The target was a heavy-metal-associated domain-containing protein from Bacillota.

Target sequence: MKKKVVVVGMKCENCAKHIKEAISNVEGVTSADINISNKSVIVETNTEVSDEAIKLAVNSEKYKVVEIETI

Starting antibody Fv, numbered sequentially along each chain: VH: QVQLVQSGAEVKKPGSSVKVSCKASGGTFSKYWIHWVRQAPGQGLEWMGGIDPDDGGADYNQRFKGRVTITADESTSTAYMELSSLRSEDTAVYYCARETKLYGILYYVGYWGQGTLVTVSS VL: DIVMTQTPLSLSVTPGQPASISCRSSQSLYVYGDINYLHWYLQKPGQSPQLLIYFASNRDSGVPDRFSGSGSGTDFTLKISRVEAEDVGVYYCMQGFQFPLTFGQGTKLEIK

Here is the predicted structure of the unmutated complex.
């Protein structure tokens, strides 16, 4: 299962690294591919992972998930 | 109100370095990126780099090839830009600029310092 | 790097007449909803740049409503419905989508 996750606040490689680590630690996530150029993360899962779990992992004072799309 | 106050004009010789300061007031210093933009006489605007004062992480325009160092001191609410190995082509006005937010999450550059003229001449 | 191309590079306008400035980006600045990371700045003579329009169409506080921004993706326009003497200066578009942040070449607006 794949999800496209749009994240605002992701401006640099360090930002991308932190977001990738946060999403990768969500139970059921198998990969997280960051694209700074379009503000997205392609998330692959081997079980159903809720949108809320992804939001909880990413959202902070600096970053916010603004869109999640199953693709 | 947000205010960015920069250090004064400088005259430098080729090969030397310059360090420009930018003191921010009217907000929480650590919450907003500070960017540095320069403008050569009669020319357009060129982004040099920026810093997140919260963690000190900086990003740079590759055109400067490691000649630029950007730092921030939260205790004084001041960002710094140092440009080394100065050339006559580095003669420009140097601006700091601060981000702000729409809806608490959408960042954009909203505030500019007064500019610092750096003249590089032999 | 995202290349920002402004046209025209110079305008000479009779007071009270409209003006229009185009900005094109080499790749899309669209993120989600109606949000495009395209901003407009005015640099009046002898001054720092000042924000006019953020996210393509939002006027900054205190900017007169004769200024409007439009566009999406790669094509953006700044319009001034009735040019006034205080509008003279250089107009820049800027993309905030990714680093390096990049500006258009600037459009110099003069009164004739």
């Amino acid at each position: 299962m794949k999800k496209k996750v749009v994240v605002v606040g992701m401006k640099c490689e360090n930002c991308a690294k932190h977001i990738k680590e946060a999403i990768s630690n969500v139970e059921g996530v198998t990969s997280a591919d960051i694209n700074i150029s379009n503000k997205s993360v392609i998330v692959e899962t081997n079980t159903e992972v809720s949108d809320e779990a992804i939001k909880l992992a990413v959202n902070s004072e600096k970053y916010k998930v603004v869109e999640i799309e199953t693709i | 109100q947000v205010q960015l106050v920069q250090s004064g004009a400088e005259v430098k010789k080729p090969g030397s370095s310059v360090k420009v300061s930018c003191k921010a007031s009217g907000g929480t210093f650590s919450k907003y990126w500070i960017h540095w933009v320069r403008q050569a006489p009669g020319q357009g605007l060129e982004w040099m780099g920026g810093i997140d004062p919260d963690d000190g992480g900086a990003d740079y325009n590759q055109r400067f090839k490691g000649r630029v160092t950007i730092t921030a001191d939260e205790s004084t609410s001041t960002a710094y830009m140092e440009l080394s190995s100065l050339r006559s082509e580095d003669t420009a006005v140097y601006y700091c600029a601060r981000e702000t937010k729409l809806y608490g999450i959408l960042y954009y550059v909203g505030y500019w310092g007064q500019g610092t003229l750096v003249t590089v001449s032999s | 790097d995202i290349v920002m191309t402004q046209t025209p590079l110079s305008l000479s306008v009779t007071p009270g007449q409209p003006a229009s400035i185009s900005c094109r980006s080499s790749q899309s600045l669209y993120v989600y909803g109606d949000i495009n990371y395209l901003h407009w700045y005015l640099q009046k003579p002898g001054q720092s740049p000042q924000l006019l329009i953020y996210f393509a169409s939002n006027r900054d506080s205190g900017v007169p409503d004769r200024f409007s921004g439009s566009g999406s993706g790669t094509d953006f326009t700044l319009k001034i419905s009735r040019v006034e003497a205080e509008d003279v200066g250089v107009y820049y578009c800027m993309q905030g989508f990714q680093f390096p942040l990049t500006f258009g070449q600037g459009t110099k607006l003069e009164i004739k």

All structures and outcomes below were computed, and none was measured at the bench.

## Variant 1: heavy-chain D54Y

The heavy-chain substitution D54Y, in CDR-H2, weakened predicted binding. D54 had rested against target K62 and formed a salt bridge with it, as one of three heavy-chain aspartates (D52, D54 and D55) around that lysine. Tyrosine could not be placed with confidence, so its contacts were unknown, but trading a small charged partner for a bulky neutral ring was a plausible cost. The starting design remained the incumbent, the best so far.

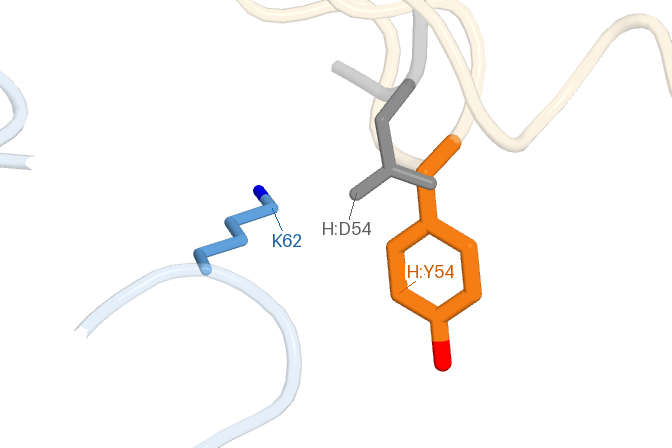
Heavy-chain D54Y, with the old side chain in gray, the new one in orange and target K62 in blue. Dashes in these pictures mark polar contacts in a single prediction; the text counts only contacts that most of the models share.

## Variant 2: light-chain Q98Y

With light-chain Q98Y, in CDR-L3, predicted binding was much stronger. The glutamine had leaned only on target S37. Tyrosine lay against target K11, C12 and I36 and made a hydrogen bond to the backbone of E13, a helix residue. Its broad ring probably filled space between two target loops while carrying a hydroxyl within reach of the backbone. This variant became the incumbent.

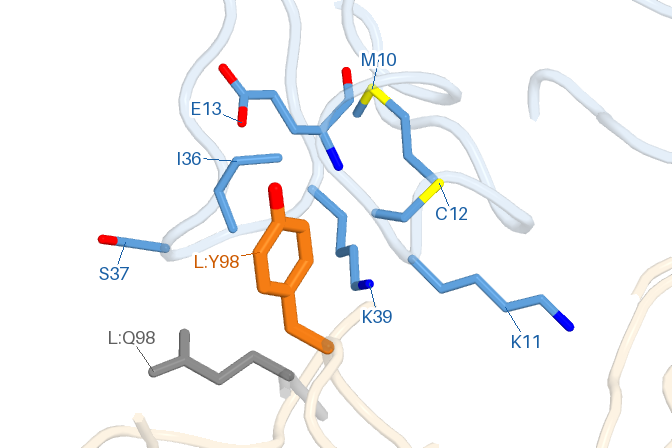
Light-chain Q98Y among target residues including K11, C12, E13, I36 and S37.

## Variant 3: heavy-chain K101V

Heavy-chain K101V, in CDR-H3, was computed to be favorable. Neither lysine nor valine kept a steady contact with the target, so the contacts did not explain the gain. Removing a positive charge near a lysine-rich surface may have helped, as might a change in the loop's preferred shape. The substitution joined light-chain Q98Y in the incumbent.

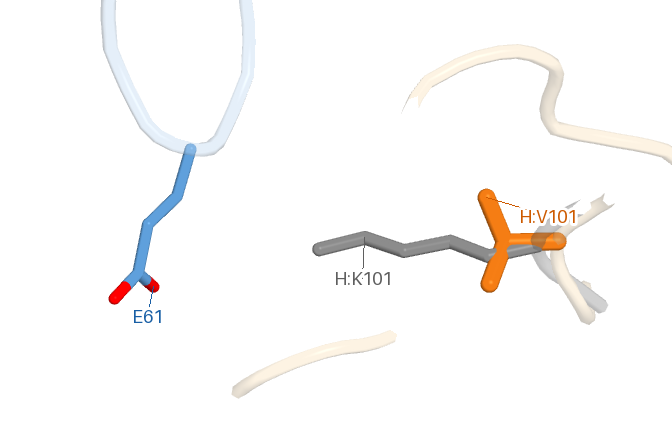
Heavy-chain K101V, shown with target E61.

## Variant 4: light-chain F97T

Predicted binding was reduced by light-chain F97T, in CDR-L3. The phenylalanine had covered target S37 and K39, whereas threonine kept only the backbone hydrogen bond to K39, probably being too short to replace the ring.

Other contacts shifted too. Light-chain Y37 gained contact with target K39, light-chain Y98 traded target C12 for S37, light-chain Y32 left target V8, and heavy-chain D54 lost its salt bridge to target K62. The substitution was dropped.

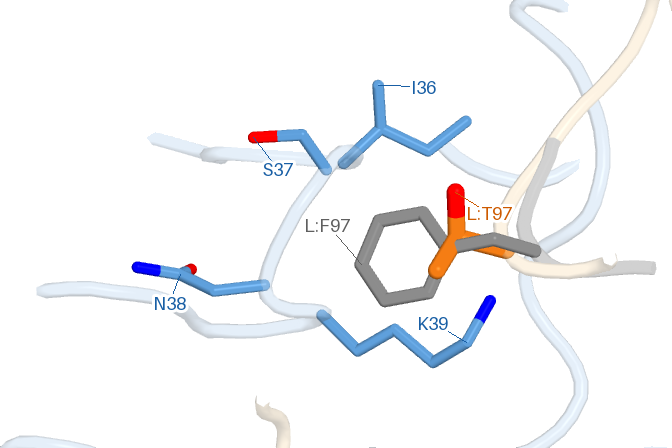
Light-chain F97T beside target I36, S37, N38 and K39.

## Variant 5: heavy-chain I105M

Heavy-chain I105M, in CDR-H3, left predicted binding essentially unchanged. Isoleucine had sat against the target's strand residues V8 and K64, and methionine retained only K64. Another hydrophobic side chain of similar size seemed to serve about as well, even without the V8 contact. The incumbent kept its isoleucine.

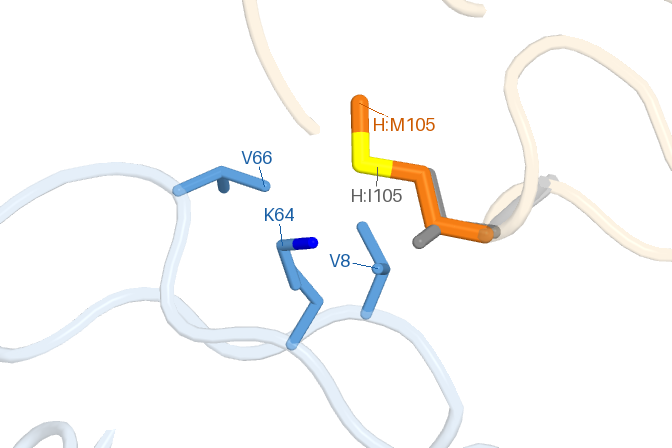
Heavy-chain I105M with target V8, K64 and V66.

## Variant 6: light-chain F97W

Light-chain F97W made predicted binding much weaker. Tryptophan preserved both the packing and the backbone hydrogen bond with target K39, but touched N38 in place of S37. That modest shift did not account for so large a loss, although the bigger ring may have fitted this target loop poorly. Phenylalanine stayed.

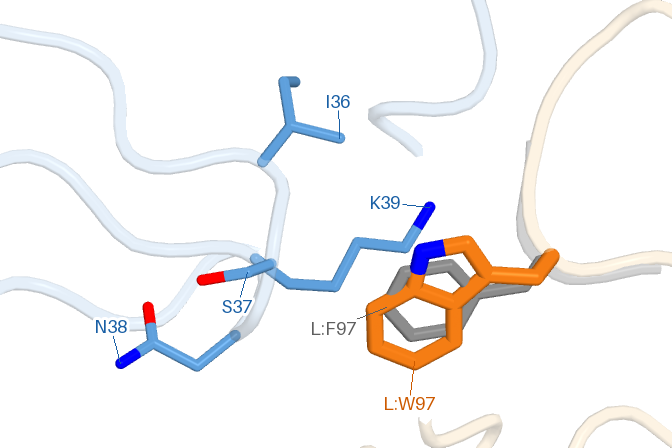
Light-chain F97W next to target I36, S37, N38 and K39.

## Variant 7: light-chain F97E

The substitution F97E in the light chain was computed to be unfavorable. Glutamate still lay against target K39 and kept the backbone hydrogen bond, but formed no salt bridge with that lysine. Contact with target S37 disappeared, as did the hydrogen bond from light-chain Y98 to target E13. Threonine, tryptophan and glutamate had all given up S37, suggesting that this site rewarded the shape of a phenyl ring more than an opposite charge. The incumbent stood.

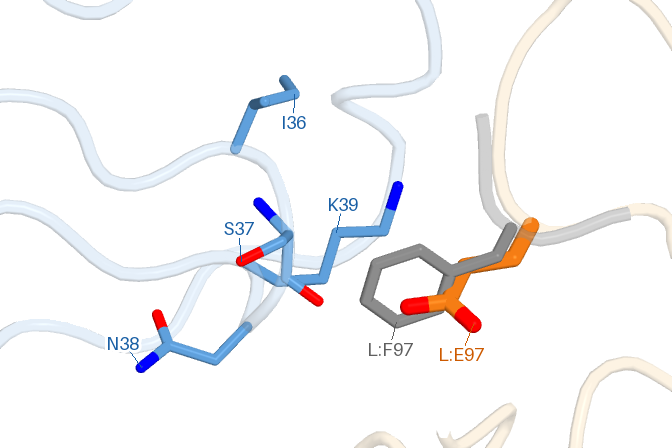
Light-chain F97E with the target stretch from I36 to K39.

## Variant 8: light-chain Y37T

Predicted binding fell sharply with light-chain Y37T, in CDR-L1. The tyrosine had only grazed target V8, and the variant gave no reliable pose, so direct contacts left the drop unexplained. The ring may have supported the neighboring antibody loops in a way that a small threonine could not. Tyrosine was retained.

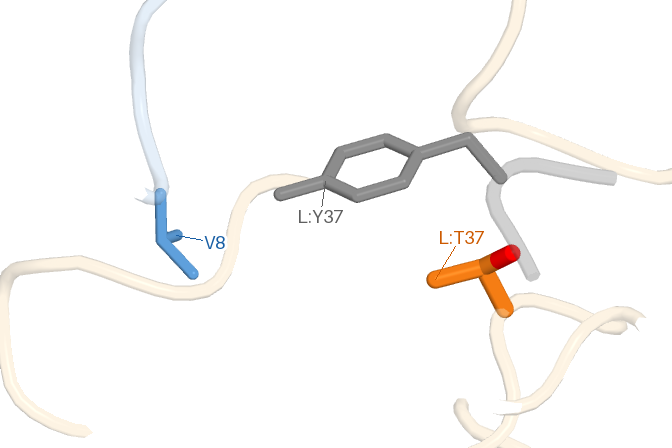
Light-chain Y37T, shown with target V8.

## Variant 9: light-chain G33L

Light-chain G33L, also in CDR-L1, was computed to be strongly unfavorable. Glycine had made only a glancing contact with target E67, and the leucine's placement was uncertain. Glycine allows tight turns and close approaches, so adding a side chain may have disturbed the loop that held light-chain Y32 against the target's strands. The variant was set aside.

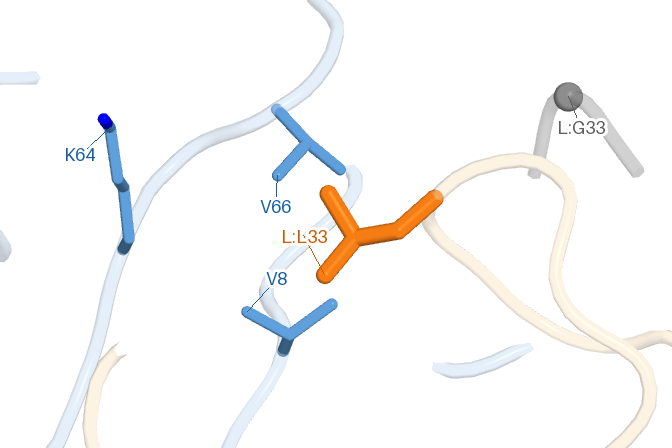
Light-chain G33L laid onto the earlier design's pose, with target V8, K64 and V66.

## Variant 10: light-chain Y98Q

Returning to glutamine with light-chain Y98Q greatly reduced predicted binding. The tyrosine's packing against target K11, C12 and I36 and its hydrogen bond to the E13 backbone gave way to faint contacts with K11, I36, S37 and K39. This mirrored variant 2 and suggested that a slender polar side chain could reach the patch without filling it. The incumbent kept Y98.

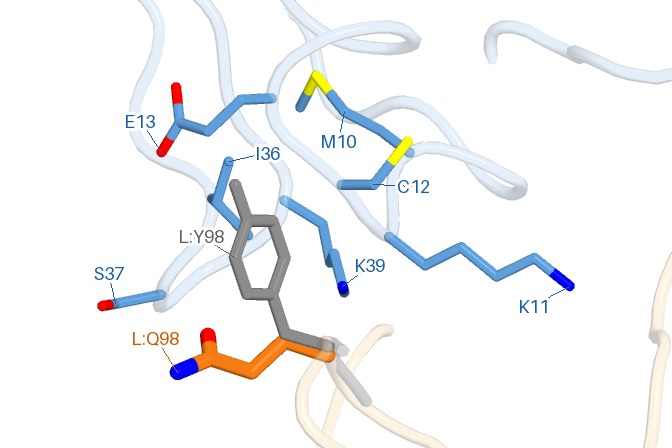
Light-chain Y98Q amid target residues including K11, C12, E13, I36, S37 and K39.

## Variant 11: heavy-chain D59M

With heavy-chain D59M, in CDR-H2, predicted binding was far weaker. The aspartate had merely brushed target C12, and no dependable pose emerged for methionine, so the contacts offered little explanation. The negative charge may have complemented the target's lysines from a distance or helped organize the antibody loop. The substitution was not carried forward.

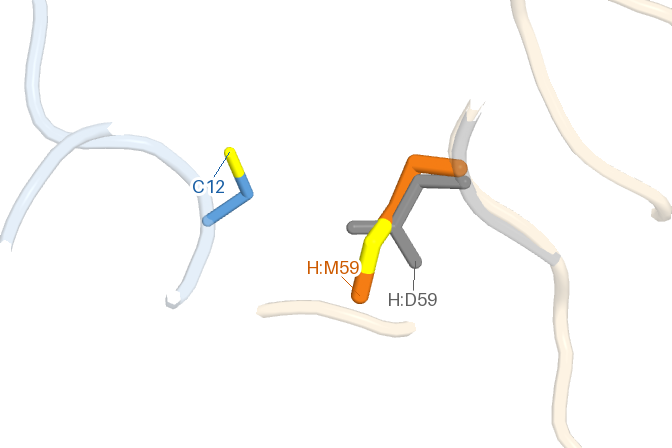
Heavy-chain D59M superimposed on the earlier design's pose, with target C12.

## Variant 12: light-chain Y98E

Light-chain Y98E caused a large reduction in predicted binding. Glutamate only skimmed target S37 and K39, losing the tyrosine's contacts with K11, C12, E13 and I36. Light-chain F97 picked up target N38, which evidently did not compensate. Both glutamine and glutamate had now fared poorly here, pointing to a need for the tyrosine's ring and perhaps its hydroxyl. The incumbent was unchanged.

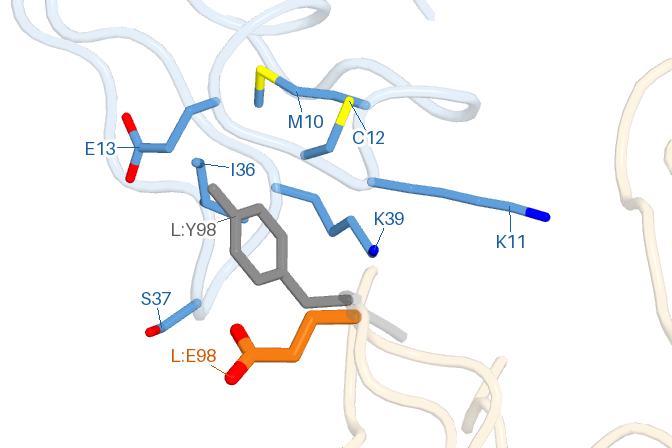
Light-chain Y98E with target residues including K11, C12, E13, I36, S37 and K39.

## Variant 13: heavy-chain E99Y

Predicted binding was weaker after heavy-chain E99Y, in CDR-H3. Glutamate had formed a salt bridge with target K11, while tyrosine hardly reached that residue. Several antibody rings already flanked the lysine, so a countercharge was probably worth more than another aromatic. Glutamate stayed in place.

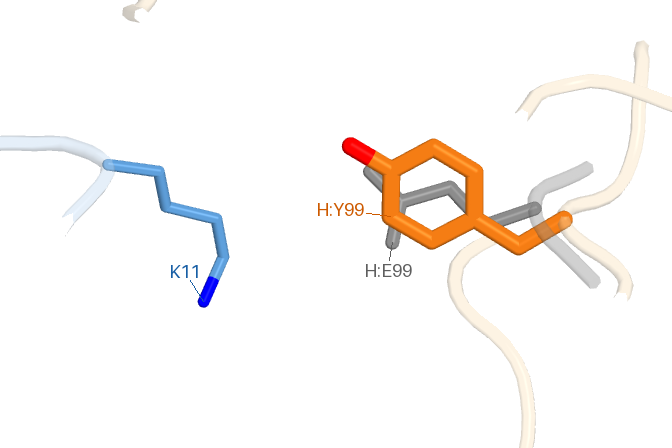
Heavy-chain E99Y beside target K11.

## Variant 14: heavy-chain Y107F

Heavy-chain Y107F, in CDR-H3, improved predicted binding. The tyrosine had hydrogen-bonded to the backbone of target E61 in the starting design, but in the incumbent it made only marginal contact with E61, as did phenylalanine. The contacts therefore did not reveal a reason, though shedding a hydroxyl without a steady partner may have made the ring easier to bury. This variant became the incumbent.

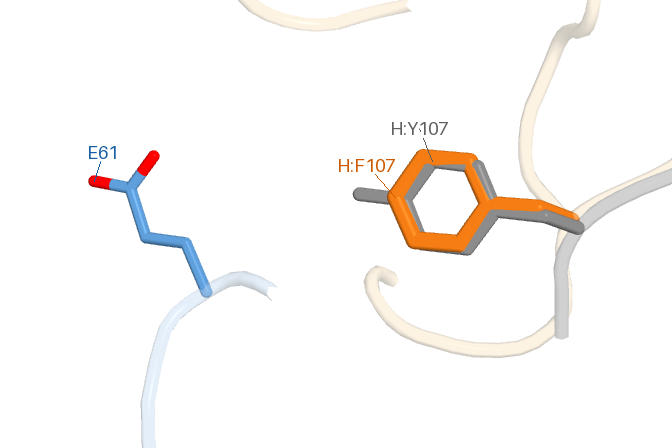
Heavy-chain Y107F near target E61.

## Variant 15: heavy-chain F107M

At the same position, heavy-chain F107M was computed to be unfavorable. A faint contact with target E61 was exchanged for a faint one with K11, too little to explain the result. Since phenylalanine outranked both tyrosine and methionine, a rigid, nonpolar ring may have supported CDR-H3 best. F107 was kept.

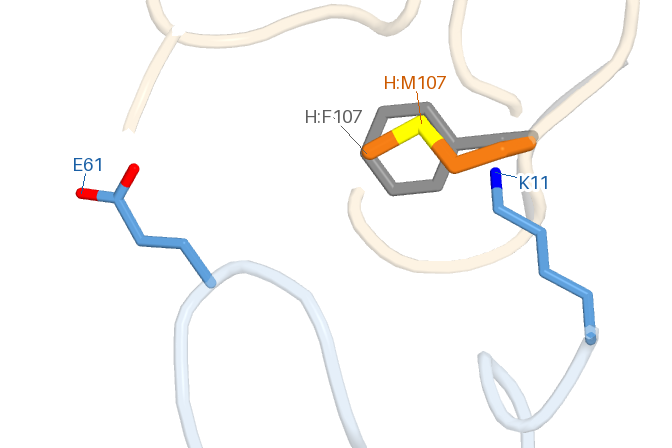
Heavy-chain F107M with target K11 and E61.

## Variant 16: heavy-chain D52L

Predicted binding was much weaker with heavy-chain D52L, in CDR-H2. Leucine lay against target K62 but could not reproduce the aspartate's salt bridge. Heavy-chain D54 also lost its packing and salt bridge with K62 and ended up near the like charge of target E61. Heavy-chain Y103 gained packing and a hydrogen bond with E61, while heavy-chain I105 lost target Y63. One substitution thus appeared to unsettle a wider charge network, and the incumbent stood.

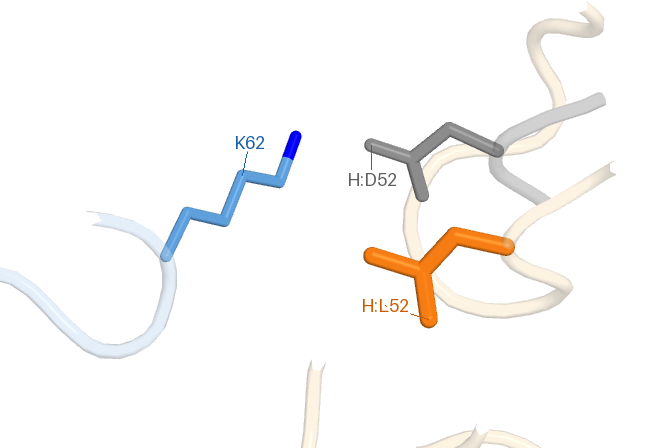
Heavy-chain D52L beside target K62.

## The final design

The best design was variant 14, which combined light-chain Q98Y with heavy-chain K101V and Y107F. Its predicted binding was much stronger than that of the starting design, and its interface was modelled with confidence.

Final sequence: VH: QVQLVQSGAEVKKPGSSVKVSCKASGGTFSKYWIHWVRQAPGQGLEWMGGIDPDDGGADYNQRFKGRVTITADESTSTAYMELSSLRSEDTAVYYCARETVLYGILFYVGYWGQGTLVTVSS VL: DIVMTQTPLSLSVTPGQPASISCRSSQSLYVYGDINYLHWYLQKPGQSPQLLIYFASNRDSGVPDRFSGSGSGTDFTLKISRVEAEDVGVYYCMQGFYFPLTFGQGTKLEIK

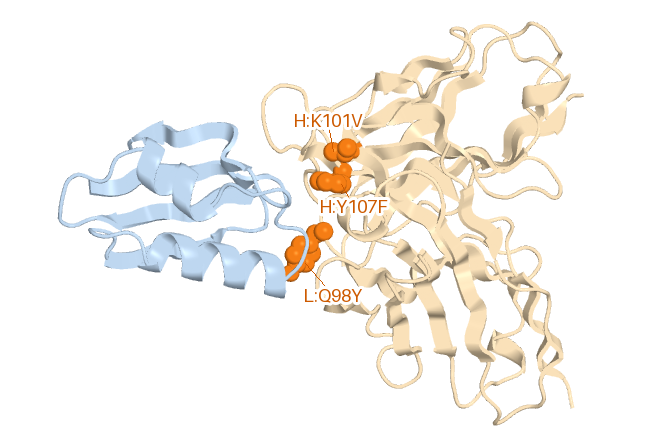
The whole final complex, with the target in pale blue, the binder in pale orange and the side chains that differ from the start as orange spheres.

## What this target wants from a binder

The predictions favored acidic partners for two lysines in the target's loops. Heavy-chain D52, D54 and D55 formed salt bridges with target K62. Heavy-chain E99 paired with target K11, which was also flanked by heavy-chain W33 and light-chain Y98 and F99.

Over the target loops around C12 and I36 to K39, they favored particular aromatics: tyrosine at light-chain 98, the source of the largest gain, and phenylalanine at light-chain 97. The tyrosine's packing persisted in the final model, although its hydrogen bond to target E13 did not. The target's strands around V8, K64 and V66 took largely hydrophobic cover from heavy-chain I105 and L106 and light-chain Y32, with methionine tolerated at heavy-chain 105.

Positions with little direct contact mattered as well. The predictions preferred valine at heavy-chain 101 and phenylalanine at heavy-chain 107, along with the existing heavy-chain D59 and light-chain G33 and Y37. They argued against swapping salt-bridging acids for neutral bulk, shrinking or enlarging light-chain F97, and replacing a well-seated ring with glutamate just because a target lysine lay nearby.